Redesigning a nanobody against a Desulfuromonas protein

The target is a protein from Desulfuromonas sp. that contains a dinitrogenase iron-molybdenum cofactor biosynthesis domain. The site considered here spans several helices and their neighboring loops and strands, and mixes hydrophobic, polar and charged side chains.

Target sequence: MKDTAQTETTYTNIAVPYYGSMARPGRGFESIYILASTCAETGIVEDTRIETWTGRSARELAAWLADKKVSGIIADGFSLALEKALNSLNIWSHQEAPGEVHDVIERHWRHMVKAA

The binder is a nanobody of 120 residues, numbered sequentially rather than by an antibody scheme.

Starting sequence: EVQLVESGGGLVQAGGSLRLSCAASGFTFSDYAMYWYRQAPGKEREWVAAIAIDDWTIYADSVKGRFTISRDNSKNTVYLQMNSLKPEDTAVYYCNVRLPGPLGIGRDYWGQGTQVTVSS

Folding the sequences together gives this model.
């Protein structure tokens, strides 16, 4: 049997704020973000890079994330304004306990798989 | 099935204008932000503009003031009005939407693109 159908591996950027530990975005501090190229099916991180955001508002952060092709952000909390701005741009937000970026992202994917 | 079909590209002299359209189907158009991206030969695809669910518009710095994104929910169509075009705007322009995937993970959908060529 010839099966030429390829499972399409979709990668998306997941943002995780980082400053010694995972921090809530939009708290008025300059923020370092780890952007993780993540397999959408498994939550496995293929690559990471560090970006710095220096804006002032929830909408500026959401727009900056959109520019970085971010589909989702995982942090230890979100203001209501930030959640609204993110959602209006199709960027999901999810709260997780602090941890190393790979573990945080994989924990999120395990939660989504279990809930399905 | 999600489909995005871009149109309106072409050859134009610098300083000219073009209006791109993207007809969408296969999802509830009004529930999602819509995006325009572009890709020049040999370069990575880059974001150009977005229009949020409530018509908040956002632009890349390189196009701000020259390009205008808009949408018509009754026609399931997003538009990109491009004015004061420059040779550096030469690219294939793509319409994009990110929708929930099978495990709740967002999935990008792209059109086939429309070529914009700006001559000197």
């Amino acid at each position: 049997m010839k099966d030429t159908a390829q499972t399409e591996t979709t990668y998306t950027n997941i943002a995780v704020p980082y400053y010694g530990s995972m921090a809530r975005p939009g708290r008025g501090f300059e923020s370092i973000y780890i952007l993780a190229s993540t397999c959408a099916e498994t939550g496995i991180v293929e690559d990471t890079r560090i970006e710095t955001w220096t804006g002032r508002s929830a909408r500026e952060l959401a727009a900056w994330l959109a520019d970085k092709k971010v589909s989702g952000i995982i942090a230890d909390g979100f203001s209501l304004a930030l959640e609204k701005a993110l959602n209006s741009l199709n960027i999901w937000s999810h709260q997780e306990a602090p941890g190393e970026v790979h573990d945080v992202i994989e924990r999120h994917w395990r939660h989504m798989v279990k809930a399905a | 099935e999600v489909q995005l079909v871009e149109s309106g590209g072409g050859l134009v002299q610098a300083g000219g204008s073009l209006r791109l359209s993207c007809a969408a189907s296969g999802f509830t158009f009004s529930d999602y932000a819509m995006y325009w991206y572009r890709q020049a030969p040999g370069k990575e695809r880059e974001w150009v503009a977005a229009i949020a669910i409530d018509d908040w518009t956002i632009y890349a710095d390189s196009v701000k003031g020259r390009f205008t994104i808009s949408r018509d929910n009754s026609k399931n169509t997003v538009y990109l009005q491009m004015n004061s075009l420059k040779p550096e705007d030469t690219a294939v322009y793509y319409c994009n939407v990110r929708l929930p995937g099978p495990l709740g993970i967002g999935r990008d959908y792209w059109g086939q693109g429309t070529q914009v060529t700006v001559s000197s």

All structures and binding effects described here are computed estimates, and none has been tested by experiment.

At the start, the binder's CDR1 and CDR2 loops gather around target Ser88, Leu89 and Asn90. Its framework meets target Asp67 and Lys69, while CDR3 reaches target Ser71 and Trp109. Each candidate alters the baseline, meaning the best binder so far.

The first candidate makes the change A52S in CDR2, where alanine rests against target Ser88 and Leu89. Computed binding is about the same, so the baseline stays. Serine keeps only the Ser88 contact, suggesting that touching Leu89 from here matters little.

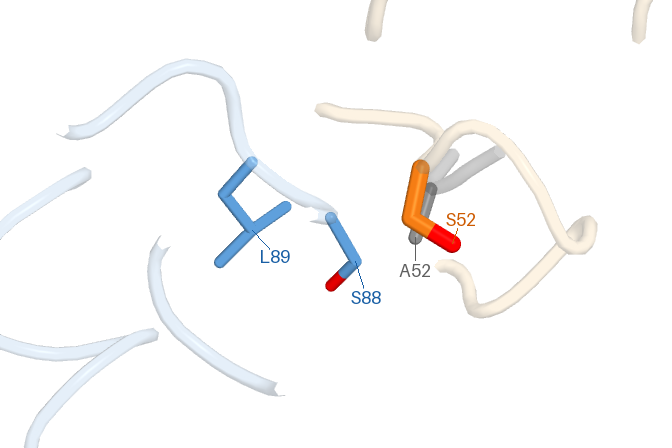
A52S beside target Ser88 and Leu89, with the old side chain gray, the new one orange and target residues blue. Each close-up shows one of several predicted models, with close polar atoms joined by dashes; only those that persist from model to model count as bonds in the text.

Y32F removes the hydroxyl from a CDR1 tyrosine lying against target Asn90. Predicted affinity is essentially unchanged, and the change is not kept. Phenylalanine makes the same contact, so the ring probably suffices.

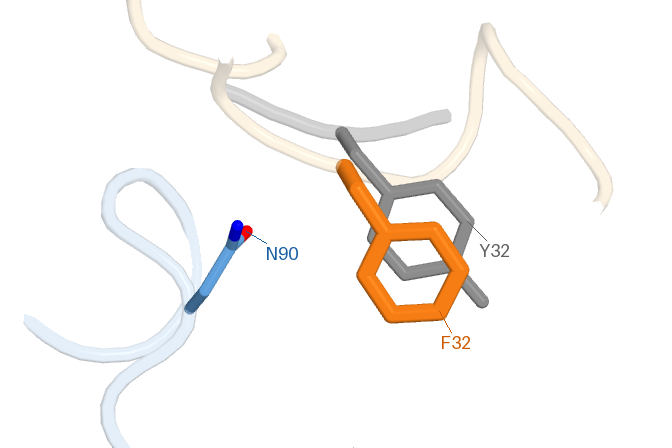
Y32F beside target Asn90.

G104Y puts a large ring on a CDR3 glycine that grazes target Met112. The candidate is predicted to bind about as well as the baseline, which stands. The tyrosine packs against Met112, and binder Tyr109 meets target Gln6, but these extra contacts apparently add little.

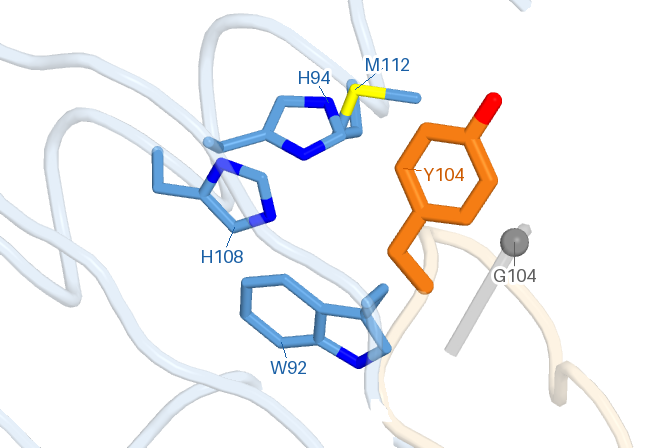
G104Y with target Trp92, His94, His108 and Met112.

I53Y and W56I come together in CDR2. Binder Ile53 packs against target Ser88 and shares a backbone hydrogen bond with it, while binder Trp56 covers target Arg59 and Leu89. Computed binding goes down sharply, and both are discarded. The model finds no reliable placement for the binder, so neither change can be singled out.

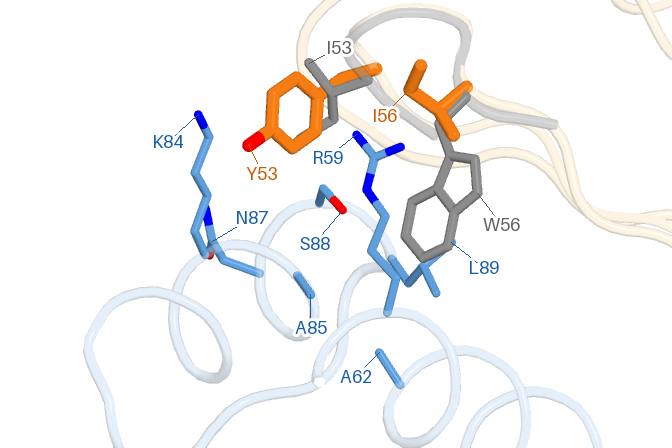
I53Y and W56I laid onto the baseline pose, near target Arg59, Ser88 and Leu89.

Y32D and I53L alter the residues that touch target Asn90 and Ser88, respectively. The pair is expected to hurt greatly and is dropped. Again the complex cannot be modeled with confidence. Trading a ring for a charge, or moving the isoleucine's branch point, may disturb the fit.

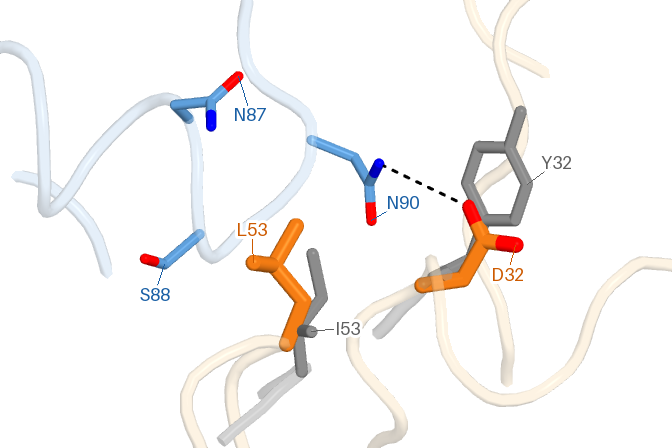
Y32D and I53L with target Asn87, Ser88 and Asn90.

The next candidate combines D55G, R98K and I105R. Binder Asp55 has no steady partner, Arg98 touches target Ser71 and hydrogen-bonds to the Val70 backbone, and binder Ile105 lies against target Ala40 and Trp109. Predicted affinity is lower, so the baseline holds. The lysine has a backbone hydrogen bond with target Asn90 in place of the old contacts, and the new arginine keeps Trp109 but loses Ala40. A charge may suit that hydrophobic patch poorly.

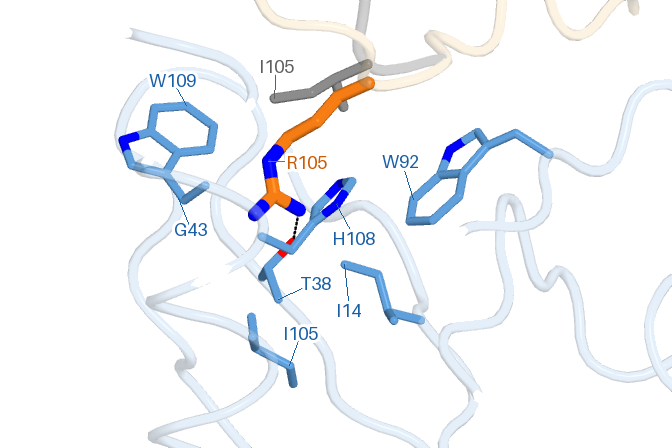
Binder change I105R with target Ile14, Trp92, His108 and Trp109.

Y32F returns alongside A33S and L103P. Binder Tyr32 touches target Asn90, and binder Ala33 packs against target Leu89 and makes a backbone hydrogen bond with Asn90. Binder Leu103 only brushes the target, around Met112. This candidate is predicted to bind far worse and is set aside, with no dependable pose. Since Y32F alone is neutral, suspicion falls on the polar serine, the rigid proline or the combination.

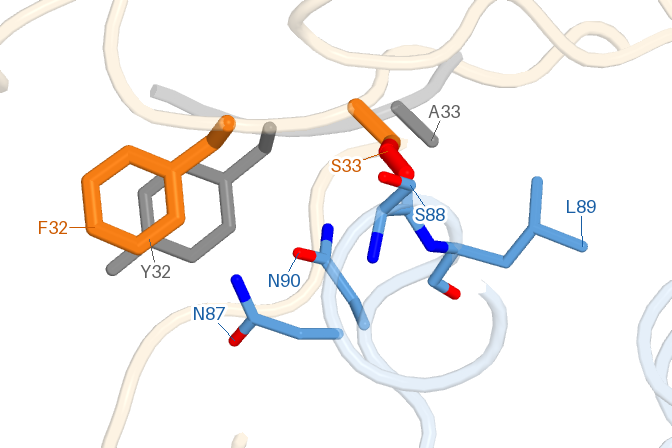
A33S and Y32F near target Ser88, Leu89 and Asn90.

Y32A, Y35N and I53F revisit the contacts with target Asn90 and Ser88 and also replace binder Tyr35, which touches target Ala66 and hydrogen-bonds to the Leu89 backbone. Computed binding falls steeply, and none is kept. The binder's placement is uncertain, though removing two rings while enlarging the isoleucine plausibly spoils the match in shape.

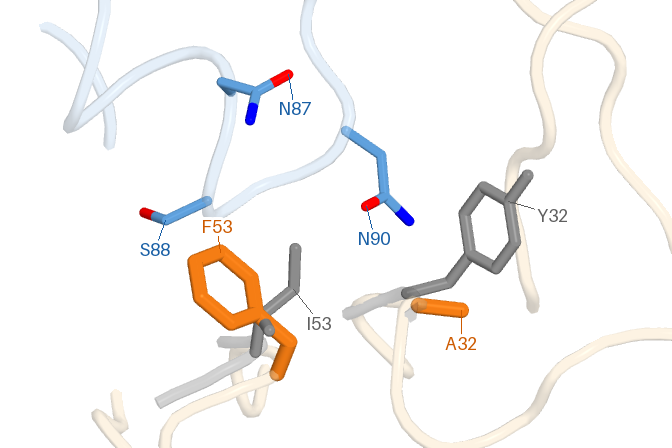
I53F and Y32A laid onto the baseline pose, beside target Asn87, Ser88 and Asn90.

R98L and P100L place two leucines in CDR3. The arginine contacts target Val70 and Ser71, whereas the proline has no stable contact. Predicted affinity is higher, and this becomes the baseline. Binder Leu98 still touches Ser71, Leu100 reaches target Asn90 and Trp92, and binder Tyr37 gains hydrogen bonds to target Asp67 and Lys69. These gains seem to outweigh lost bonds to the target backbone at Val70 and Leu89, although the two changes cannot be separated.

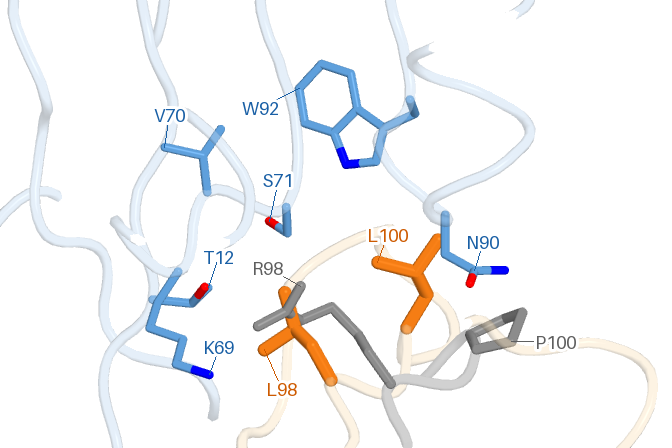
R98L and P100L with target Val70, Ser71, Asn90 and Trp92.

D31Y, I105F and Y109W enlarge three side chains. The aspartate makes a backbone hydrogen bond with target Asn90, the isoleucine now touches target Thr12 and Ala40, and the tyrosine skims target Gln6. Computed binding goes far down, leaving the baseline in place. The backbone bond survives and the phenylalanine adds target Trp109, but hydrogen bonds from binder Tyr37 to target Asp67 and binder Asp54 to target Ser88 disappear. The added bulk may shift the binder off these polar partners.

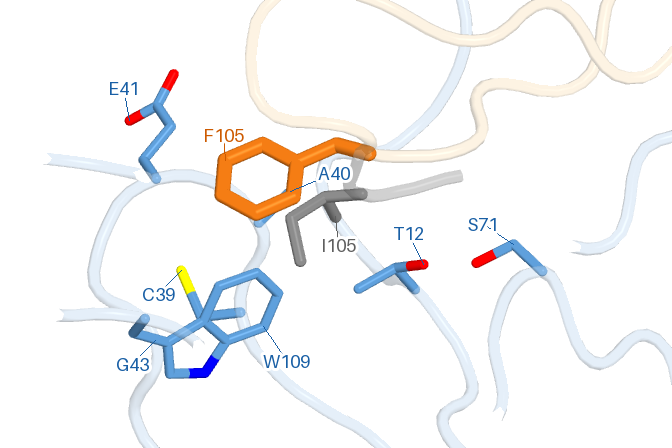
I105F with target Thr12, Ala40 and Trp109.

L103Y replaces a leucine that now nestles against target Trp109, Met112 and Val113. The change is expected to hurt and is not adopted. Tyrosine touches target Met112 and Ala116 instead, and binder Asp54 loses its bond to target Ser88. Leucine probably fits this hydrophobic surface more closely than a long, flat ring.

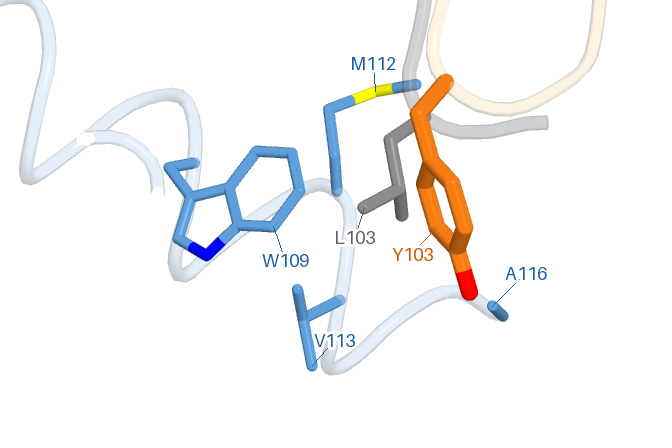
L103Y with target Trp109, Met112, Val113 and Ala116.

Y35G and I58G remove side chains that rest on target Ala66 and on target Glu60 and Ala63, respectively. Predicted affinity is much lower, and the baseline stays. Neither glycine holds a contact, and hydrogen bonds to target Asp67 and Ser88 are lost. Uncovering this helix face is the likely cost.

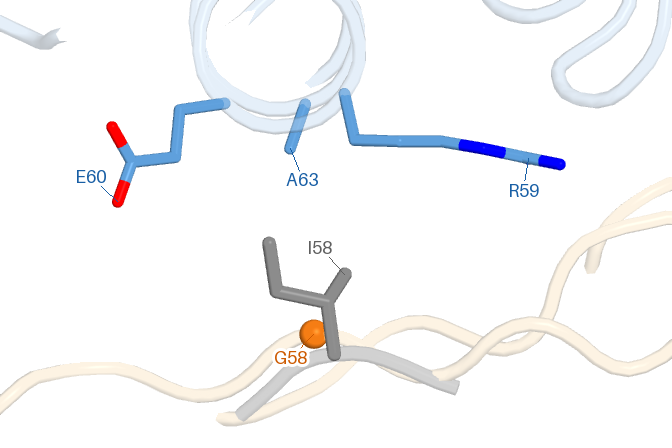
I58G with target Arg59, Glu60 and Ala63.

D54Y, L100F and G106P follow. The aspartate hydrogen-bonds to target Ser88, the leucine touches target Asn90 and Trp92, and the glycine grazes target Thr12 and Ser71. The candidate is predicted to bind much worse and is rejected. Proline packs against Thr12 and Ser71, but tyrosine loses the Ser88 bond and phenylalanine trades Trp92 for Ser71. Binder Gly104 also loses its backbone bond with Trp92, hinting at a displaced CDR3.

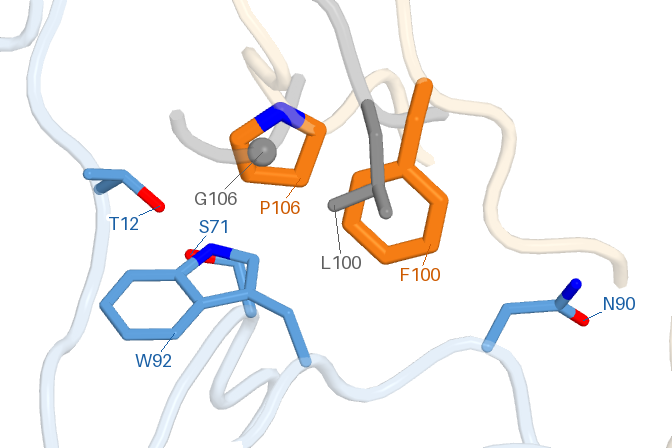
L100F and G106P with target Thr12, Ser71, Asn90 and Trp92.

N96D puts a negative charge where a CDR3 asparagine hydrogen-bonds to target Lys69. Computed binding goes up, giving a new baseline. Aspartate forms a salt bridge with the lysine, and charge pairing with little change in shape is the likely benefit. Binder Leu98 also shifts from target Ser71 to Tyr11, Ala66 and Lys69.

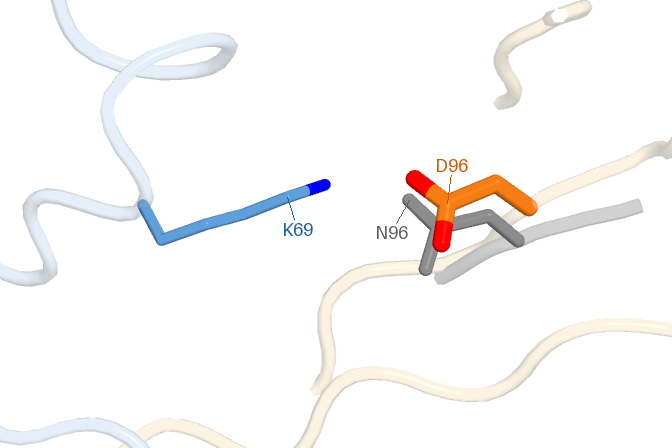
N96D beside target Lys69.

D96N, L98G and G106R reverse that substitution, remove that leucine's side chain, and replace a glycine whose backbone bonds with that of target Tyr11. Together they are expected to help, and all three enter the baseline. Binder Asn96 again hydrogen-bonds to target Lys69, and Gly98 hardly touches the target. Binder Arg106 lies along target Lys69, Val70 and Ser71, with a backbone hydrogen bond to Ser71. Glycine may make room for the arginine, whose contacts could offset its like charge near Lys69.

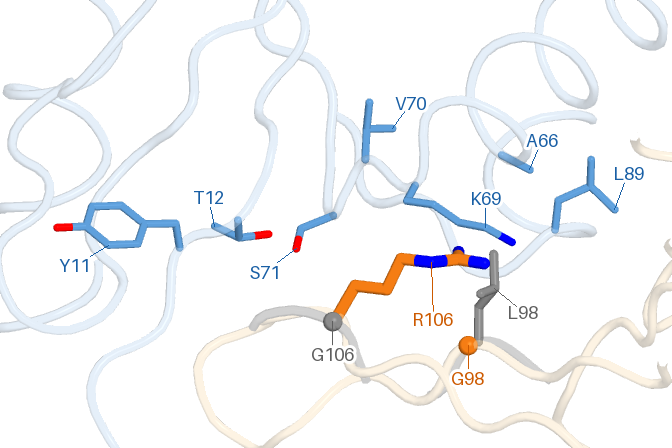
G106R and L98G with target Tyr11, Lys69, Val70 and Ser71.

L100Y exchanges a leucine that now touches only target Asn90. Predicted affinity is far lower, so leucine stays. Tyrosine hydrogen-bonds to the target backbone at Ser71 and Asn90 and reaches Trp92. However, binder Gly104 loses its bond with Trp92, and binder Ile105 leaves target Thr12 and Trp109. The ring seems to gain its contacts at the expense of the rest of the loop.

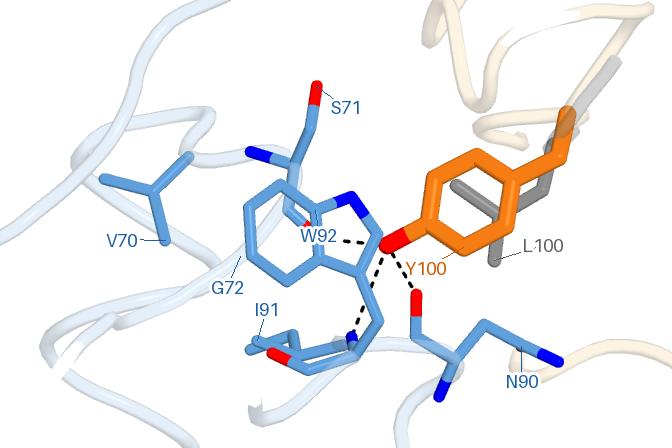
L100Y with target Ser71, Asn90 and Trp92.

Y32G, L100H and R106K alter two residues touching target Asn90 and the arginine along target Lys69 to Ser71. Computed binding goes down, and the baseline is retained. Histidine hydrogen-bonds to Asn90, but glycine scarcely reaches it, and binder Ala33 loses its bond there. Lysine keeps Ser71 and bonds to the target Leu89 backbone while giving up Lys69 and Val70. The new polar contacts apparently fail to repay the lost packing.

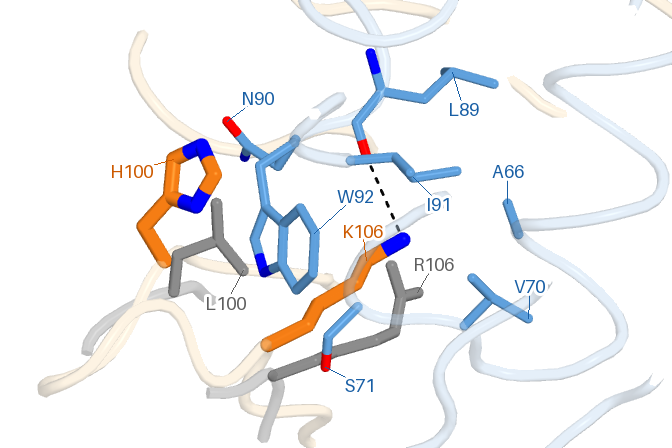
R106K and L100H with target Val70, Ser71, Leu89 and Asn90.

W56F and L100K replace the tryptophan now spanning target Arg59, Ala85, Ser88 and Leu89, and the leucine against target Asn90. The pair is predicted to bind worse and is not kept. Phenylalanine retains only Arg59, and lysine finds no steady partner. Binder Asp54 swaps its bond to target Ser88 for a salt bridge with Arg59, probably too little to make up for the uncovered surface.

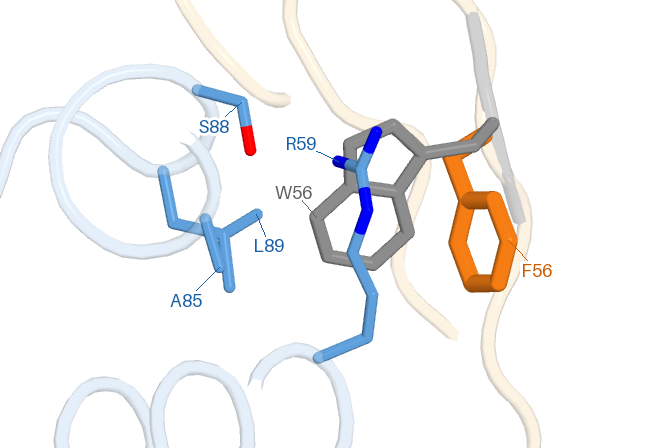
W56F with target Arg59, Ala85, Ser88 and Leu89.

The best design is therefore the baseline reached through D96N, L98G and G106R. It differs from the start by R98G, P100L and G106R, has a confidently modeled interface, and is predicted to bind far better.

Final sequence: EVQLVESGGGLVQAGGSLRLSCAASGFTFSDYAMYWYRQAPGKEREWVAAIAIDDWTIYADSVKGRFTISRDNSKNTVYLQMNSLKPEDTAVYYCNVGLLGPLGIRRDYWGQGTQVTVSS

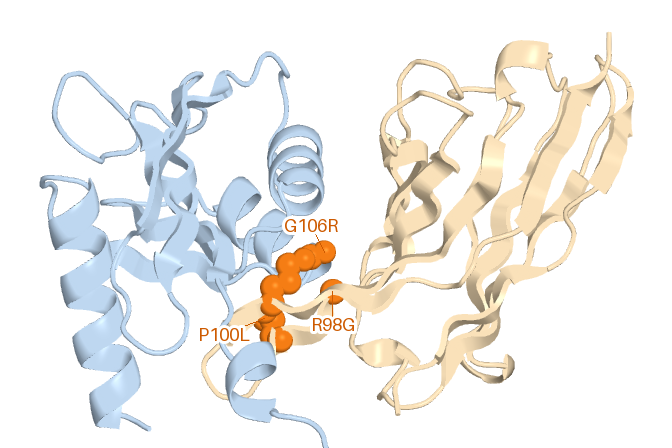
The final complex, with the target pale blue, the binder pale orange and side chains that differ from the start as orange spheres.

Against this target, the predictions favor a binder that encloses target Ser88 to Asn90 with a ring at binder position 32, a small Ala33, a branched Ile53, a hydrogen-bonding Asp54 and a broad Trp56. Binder Tyr35 and Ile58 cover the adjacent helix. Most of these preferences are inferred from combined changes. Target Lys69 takes polar partners in binder Tyr37, Asn96 and Asp108, and aspartate at 96 is expected to help in the one setting where it is isolated.

In CDR3, the predictions favor leucines at 100 and 103, isoleucine at 105, and Gly98 paired with Arg106. They disfavor tyrosine at 100 or 103, stripping the side chains that cover the helix, and added bulk that gains local contacts while displacing existing hydrogen bonds.